The surface covered by this nanobody took in the target's N-terminal strand, a hydrophobic patch on the neighbouring strands, and the loops around them. The target was a protein-(glutamine-N5) methyltransferase from an unclassified Bifidobacterium, possibly just one domain of it. All structures and outcomes here were computed, and none was checked by experiment.

Target sequence: MSEIVTMKLGSRKTVRHEELPDGGYREFVGWQGGMSPKEVWQAGNSWWKLEPDRAVRCDLAVTLNPGNVVVCVAKIRGLIKREDMRMGFIGEPVESKYDA

Starting nanobody: QVQLVESGGGLVQAGDSLRLSCAASGRIGSIVAMGWFRQAPGKERERVASIFLQLSLIDYADSVKGRFTISRDNAKRTLYLQMNTLKPEDTAVYYCAAHDADNPFYWGQGTQVTVSS

The predicted pose of the binder on its target:
Amino acid sequence: MSEIVTMKLGSRKTVRHEELPDGGYREFVGWQGGMSPKEVWQAGNSWWKLEPDRAVRCDLAVTLNPGNVVVCVAKIRGLIKREDMRMGFIGEPVESKYDA
Amino acid sequence: QVQLVESGGGLVQAGDSLRLSCAASGRIGSIVAMGWFRQAPGKERERVASIFLQLSLIDYADSVKGRFTISRDNAKRTLYLQMNTLKPEDTAVYYCAAHDADNPFYWGQGTQVTVSS
């Protein structure tokens, strides 16, 4: 099944060495002007409260900044469920389309 | 509220082309993405092509890359899907969809595309 998930970022906020779904870490979440699509993806790809049935159907993610501007589109290649039932996505930005 | 109405489906032979249209009306200012999905008998609905309005970004399913082209006419509020080199496996009901920043998808009623060999 192929659905799109929308992820809305809040303002930039420091987090302390928070684990990403791929096993890496991030020090920030949220939006700040000047972020690359990869930075946006890392800031917003994880630990969302989503229904598992819907999350498994999504293969594309749209990330919005606080002003509802699309700042990243990414392909989802995997899904991780944390013990608190929050969902994290493994994927990457669709970079070839941004070069236009 | 957003209404989507598809048209352009039909019966064609393998190798033929078809162009689908999707007319959008209503409050479309909050739509961030539009696309085409399809569902073949006995299969799950799959995304075919998407366009992300603010980025002018386009994504295609691997099965249709190089054959299908999604496009949009802002003045007419119309989304298109140009389908070239059609194959029998492209047979499906094709749905237009719009994705709202805050809400779930809006769907059209679907238009049947049948490709005979």

Numbering runs sequentially along each chain and follows no antibody scheme. Mutations were always in the nanobody, and each design was made from and compared with the best one so far, which I call the template.

The first design changed glutamine 54 to glycine and isoleucine 58 to threonine, both in CDR2. Gln54 had hydrogen-bonded to the backbone of target Asn68 and Val70 and rested against Val69 and Val70, while Ile58 only grazed target Lys97. Predicted binding was essentially unchanged, so the template stayed. Neither new residue made a lasting contact, which suggests that the glutamine's bonds were dispensable in this setting.

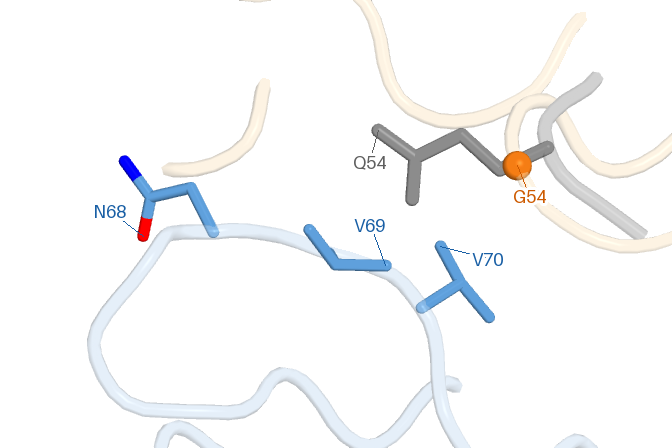
Glutamine 54 to glycine near target Asn68, Val69 and Val70, with the old side chain gray, the new one orange and the target blue. Only one of the repeated predictions is pictured each time, with dashes for its possible hydrogen bonds; a bond that most other predictions lack is treated as absent in the text.

Next came isoleucine 58 to tryptophan with aspartate 59 to tryptophan. Ile58 had little contact, but the nanobody's Asp59 formed a salt bridge with target Lys75. The result was a predicted loss. No reliable pose emerged; two adjacent indoles may have been too bulky, and the charge pair was necessarily gone.

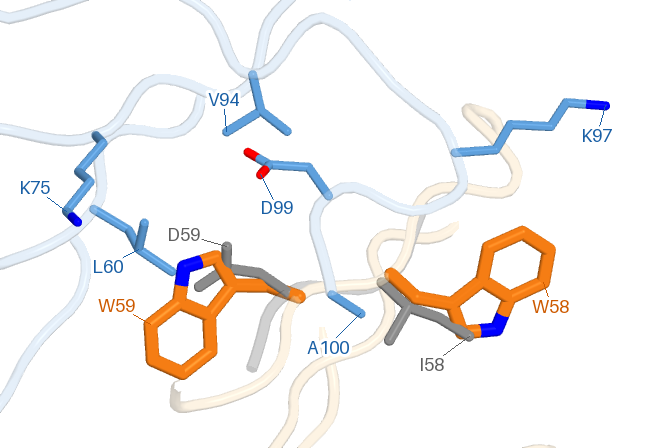
Isoleucine 58 and aspartate 59 to tryptophan, with target Leu60, Lys75, Val94 and Lys97.

Glutamine 54 to asparagine shortened the side chain that reached the target's Asn68–Val70 loop, and was paired with aspartate 102 to leucine at a CDR3 position with no steady partner. The pair was predicted to be tolerated, without displacing the template. Asn54 only brushed target Asp99, and Leu102 skimmed target Lys8 and Asn68. Again, losing the loop's hydrogen bonds seemed to cost little.

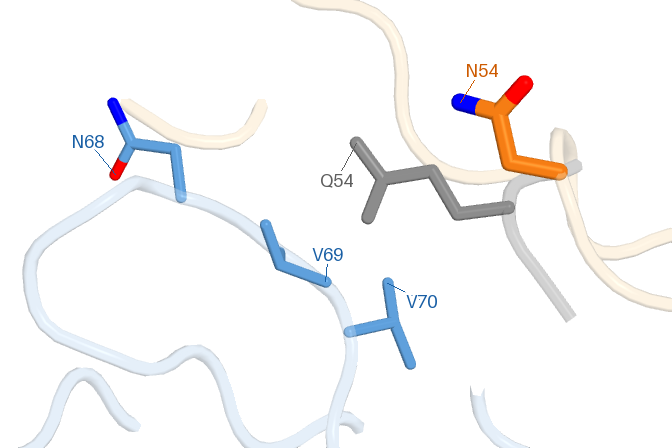
Glutamine 54 to asparagine beside target Asn68, Val69 and Val70.

Another design combined leucine 55 to phenylalanine in CDR2 with alanine 101 to isoleucine in CDR3. Leu55 had lain against target Val70 and Tyr98, and Ala101 had lightly touched target Thr6, Leu64 and Asn68. This was predicted to destabilize the complex. With no trustworthy pose, crowding by either larger side chain is only a guess.

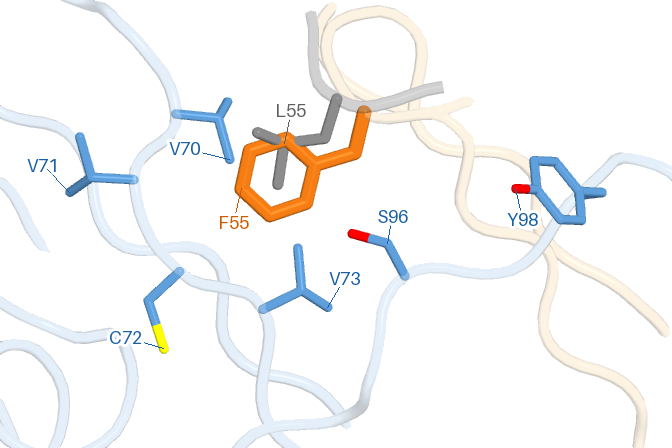
Leucine 55 to phenylalanine among target Val70, Val73, Ser96 and Tyr98.

Aspartate 102 to proline came with phenylalanine 105 to leucine, both in CDR3. Asp102 had no regular contact, whereas Phe105 covered target Glu3 and Ile4. Predicted binding was reduced, and the nanobody could not be placed with confidence. Proline may have constrained the loop, or leucine may have covered the strand less well than a ring.

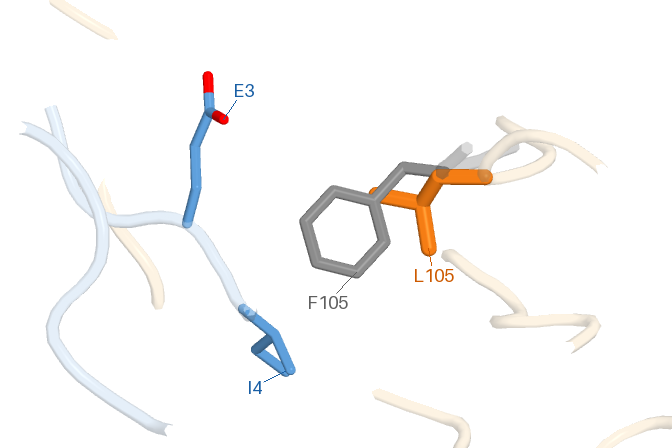
Phenylalanine 105 to leucine next to target Glu3 and Ile4.

Histidine 99 to tryptophan and asparagine 103 to tryptophan were then tried in CDR3. His99 had contacted target Ile4 and hydrogen-bonded to Thr6, while Asn103 had no stable partner. This gave a predicted gain and became the template. Both tryptophans hydrogen-bonded to the backbone of target Ile4, and Trp99 kept the packing there. Trp103 spread over target Val5, Thr6, Leu50 and Arg54, with backbone hydrogen bonds to Thr6 and Arg54. The nanobody's Ala101 also gained a backbone bond to Thr6, though the salt bridge to Lys75 disappeared. A closer fit of CDR3 along the N-terminal strand probably explains the gain, but neither mutation can claim it alone.

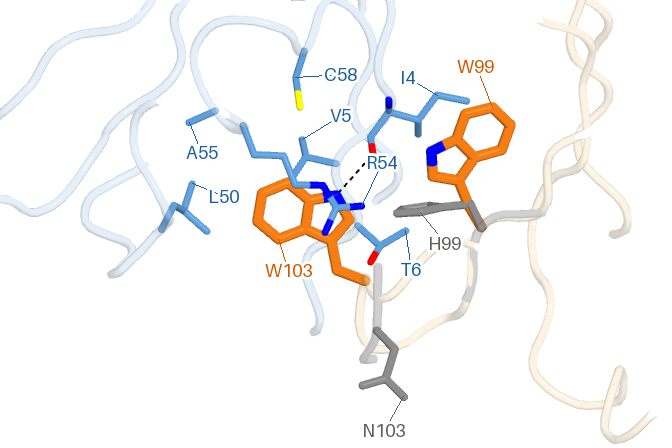
Histidine 99 and asparagine 103 to tryptophan, with the old binder laid onto the new pose by target Ile4, Val5, Thr6, Leu50 and Arg54.

From there, leucine 55 to isoleucine was paired with tryptophan 103 to asparagine, altering the contact with target Val70 and Tyr98 and removing the ring that lay over Val5, Leu50 and Arg54. Predicted binding stayed about level, and the template was kept. Ile55 retained only Tyr98, while Asn103 hydrogen-bonded to Thr6 and Arg54. Polar bonds may have substituted for the packing, so the indole did not appear essential.

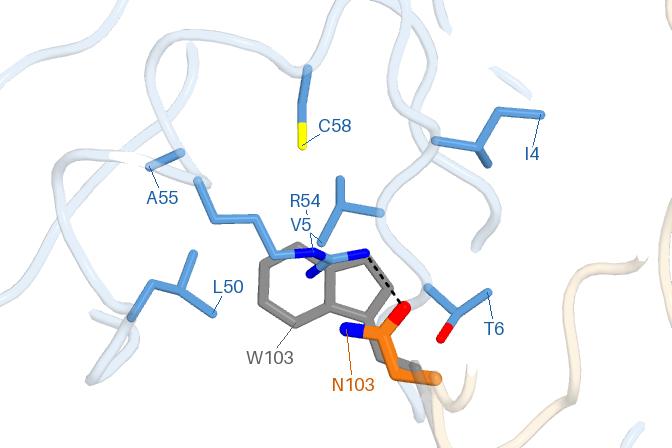
Tryptophan 103 to asparagine, with target Ile4, Val5, Thr6, Leu50 and Arg54.

Aspartate 100 to leucine and aspartate 102 to isoleucine removed two charges from CDR3. In this template, Asp100 made a backbone hydrogen bond to target Thr6, and Asp102 had a salt bridge with target Lys8. The combination was predicted to be damaging and gave no dependable pose. Leucine had been tolerated at 102 before that bridge formed, so the charge may have mattered more by now, though position 100 could also be responsible.

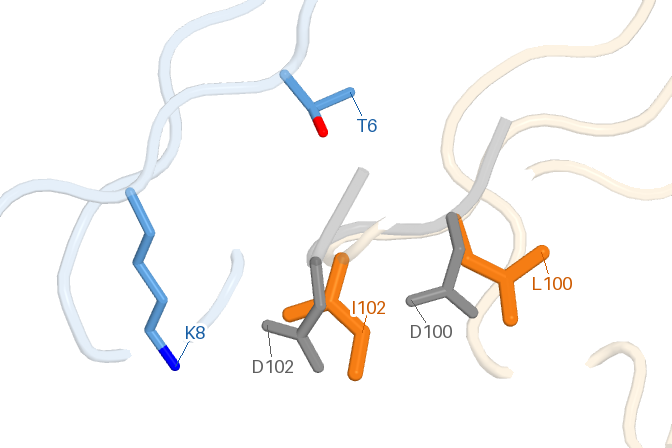
Aspartate 100 to leucine and aspartate 102 to isoleucine near target Thr6 and Lys8.

Back in CDR2, glutamine 54 to asparagine was joined by leucine 55 to glutamine. The old residues had together held the target's Asn68–Val70 loop and Tyr98. A large predicted loss followed, with no credible pose. Since Asn54 had been tolerated earlier, I suspect the polar amide at 55, which faced a hydrophobic surface, or the weakening of both neighbours at once.

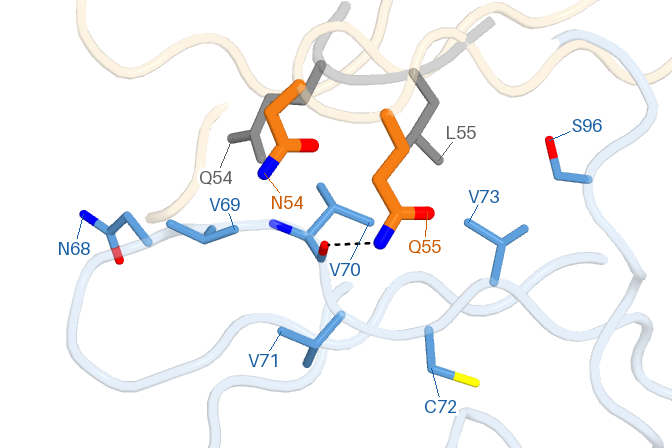
Glutamine 54 to asparagine and leucine 55 to glutamine beside target Asn68, Val69, Val70 and Val73.

Leucine 55 to isoleucine was also tried with alanine 101 to valine. Leu55 had touched target Val70 and Tyr98, and Ala101 was bonded through the backbone to target Thr6. Predicted binding was improved, making this the new template. Ile55 stayed on Tyr98, and Val101 kept the backbone bond while reaching target Leu64 and Asn68. The bridge between the nanobody's Asp59 and target Lys75 also returned. The valine's extra nonpolar surface may have helped, but its effect was not isolated.

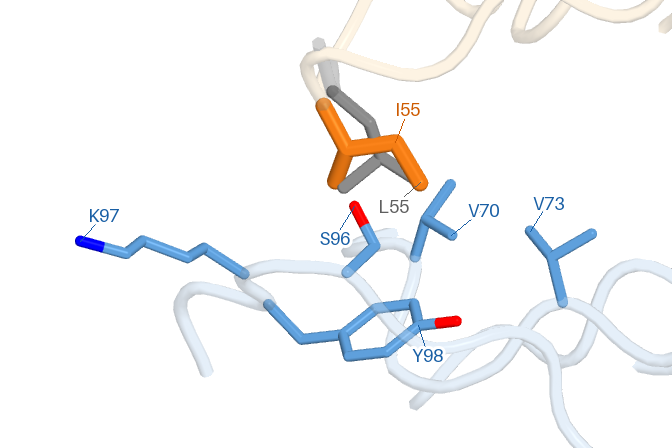
Leucine 55 to isoleucine, with target Val70, Val73 and Tyr98.

Isoleucine 55 to lysine went in with phenylalanine 105 to tryptophan. Ile55 had leaned on target Tyr98, and Phe105 now lay against target Glu3 and Arg54. The design was predicted to destabilize the complex severely, and no convincing pose was found. A charge at 55 plausibly suited that hydrophobic spot as poorly as glutamine had, although the larger ring at 105 may have contributed.

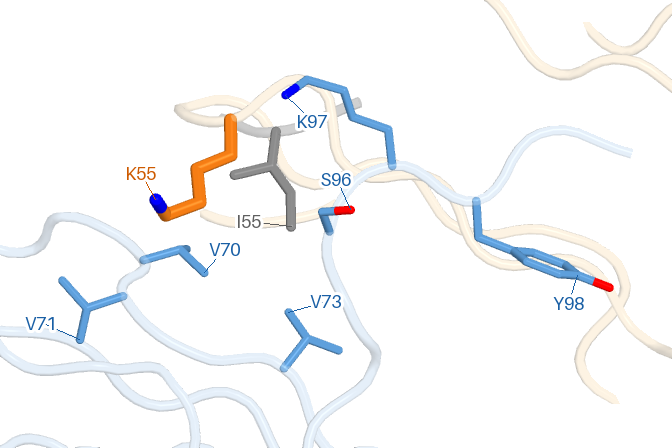
Isoleucine 55 to lysine near target Val70, Val73, Lys97 and Tyr98.

Tryptophan 99 to leucine was combined with phenylalanine 105 to tyrosine. Trp99 had sat on target Ile4, and Phe105 on Glu3 and Arg54. This produced a large predicted gain and was carried forward as the template. Leu99 contacted both Ile4 and Thr6, while Tyr105 kept Glu3 and hydrogen-bonded to the Ile4 backbone. The nanobody's Phe52 regained target Ile4 and its Trp103 reached target Cys58, although the Lys75 bridge and Asp100's backbone bond were lost. Perhaps the smaller leucine let the surfaces settle together while the tyrosine's hydroxyl supplied a polar anchor.

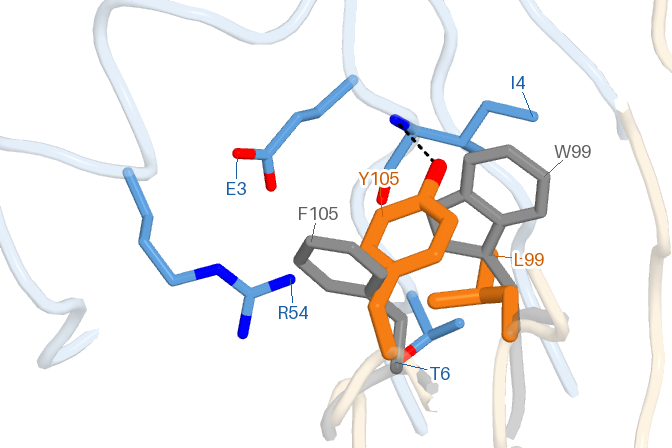
Tryptophan 99 to leucine and phenylalanine 105 to tyrosine, with target Glu3, Ile4, Thr6 and Arg54.

Alanine 33 to valine in CDR1 came with aspartate 100 to histidine. Ala33 had no consistent contact, and Asp100 now only grazed target Thr6. Predicted binding was about the same, so neither was kept. His100 remained peripheral, and Val33 picked up target Ile4 while the nanobody's Phe52 lost it, apparently trading one contact for another.

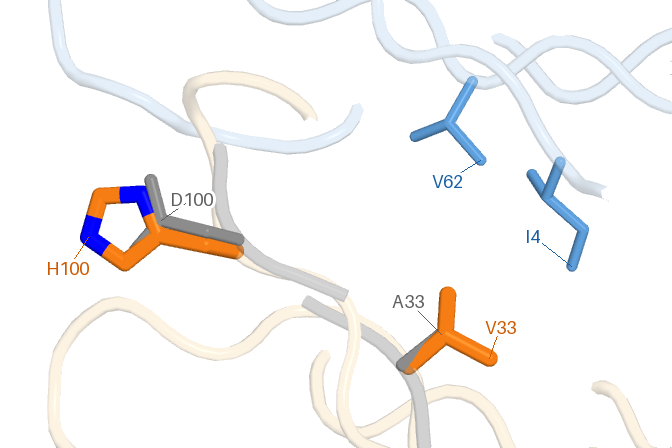
Alanine 33 to valine and aspartate 100 to histidine, with target Ile4 and Val62.

Methionine 34 to leucine, at a CDR1 position off the interface, was paired with valine 101 to serine. Val101 had been bonded to target Thr6 and nestled against Leu64 and Asn68. The mutations were predicted to be tolerated, and the template stood. Leu34 made no steady contact, and Ser101 kept only the backbone bond, suggesting that the valine's packing was not required here.

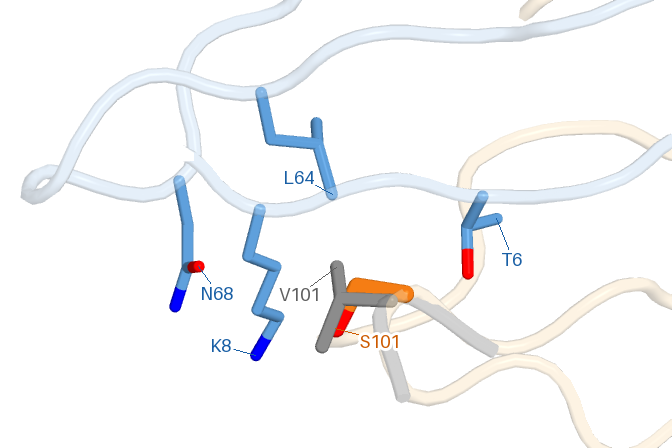
Valine 101 to serine among target Thr6, Lys8, Leu64 and Asn68.

Serine 56 to aspartate in CDR2 was likewise combined with valine 101 to serine. Ser56 had brushed target Ser96, and Val101 had its contacts with Thr6, Leu64 and Asn68. With predicted binding roughly unchanged, the template remained. Asp56 stayed marginal and Ser101 again held the backbone bond. New contacts from the nanobody's Val32 to target Leu64 and its Ile55 to target Val70 may have offset the lost packing.

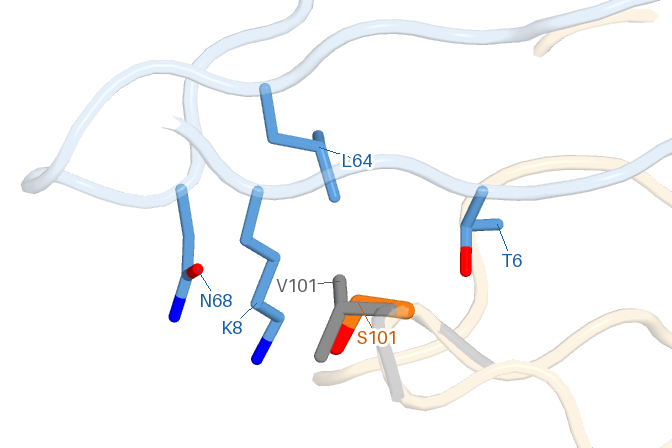
Valine 101 to serine, with target Thr6, Lys8, Leu64 and Asn68.

Glutamine 54 to glycine was tried with valine 101 to asparagine. Both old residues had touched target Asn68, with Gln54 also holding Val69 and Val70, and Val101 reaching Thr6 and Leu64. This was predicted to be strongly damaging. Gly54 only skimmed target Asp99, while Asn101 kept the Thr6 bond and lay against Lys8 and Asn68. Gly54 and a polar residue at 101 had each been tolerated elsewhere, so the contacts don't fully explain the drop. Asparagine may have fitted poorly, or the two changes may have been costly only together.

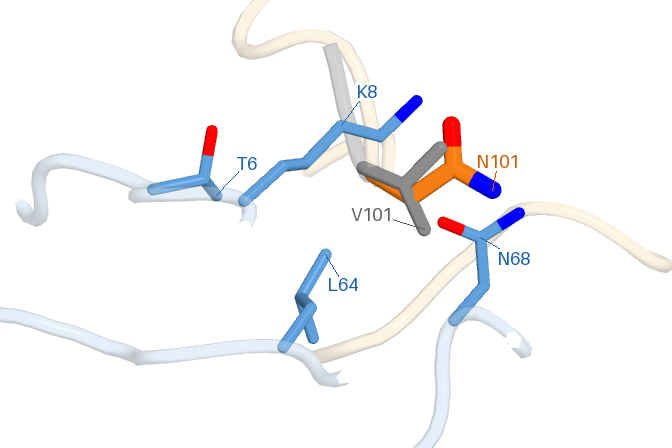
Valine 101 to asparagine next to target Thr6, Lys8, Leu64 and Asn68.

The best design overall was the template that introduced Leu99 and Tyr105, which also carried Ile55, Val101 and Trp103. Its predicted binding was much better than the starting nanobody's, although the modelled interface was only moderately confident.

Final nanobody: QVQLVESGGGLVQAGDSLRLSCAASGRIGSIVAMGWFRQAPGKERERVASIFLQISLIDYADSVKGRFTISRDNAKRTLYLQMNTLKPEDTAVYYCAALDVDWPYYWGQGTQVTVSS

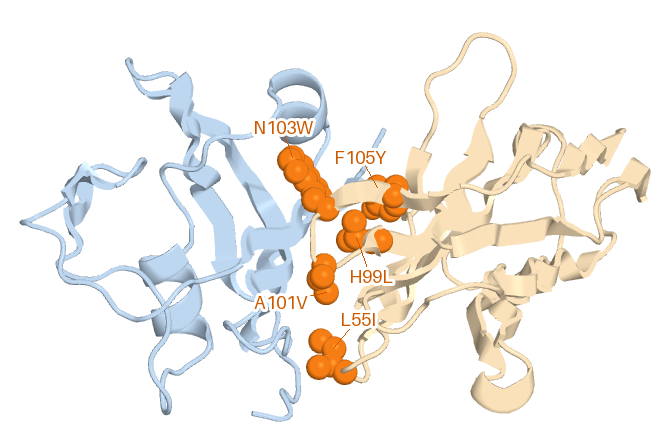
The final complex, with the target pale blue, the binder pale orange and the side chains that differ from the start as orange spheres.

The predictions favored a CDR3 fitted closely along the target's Glu3–Thr6 stretch. That meant leucine at 99 over Ile4 and Thr6, together with tyrosine at 105 bonding to the Ile4 backbone. Position 101 suited a small residue, valine or serine, with a backbone bond to Thr6, and aspartate at 102 paired with target Lys8. At 103, tryptophan covered target Val5, Leu50 and Arg54, though a hydrogen-bonding asparagine also served in an earlier template.

On the CDR2 side, the predictions favored leucine or isoleucine at 55 against target Tyr98, with Gln54 the safer choice for the Asn68–Val70 loop. The nanobody's Phe52 and Leu57 covered the hydrophobic patch around target Val73, and its framework Arg47 paired with target Asp59, but these three were never varied. The changes to avoid, all seen only in pairs, were polar, charged or aromatic residues at 55, tryptophans at both 58 and 59, replacing both CDR3 aspartates with hydrophobic residues, Pro102 with Leu105, and Gly54 with Asn101.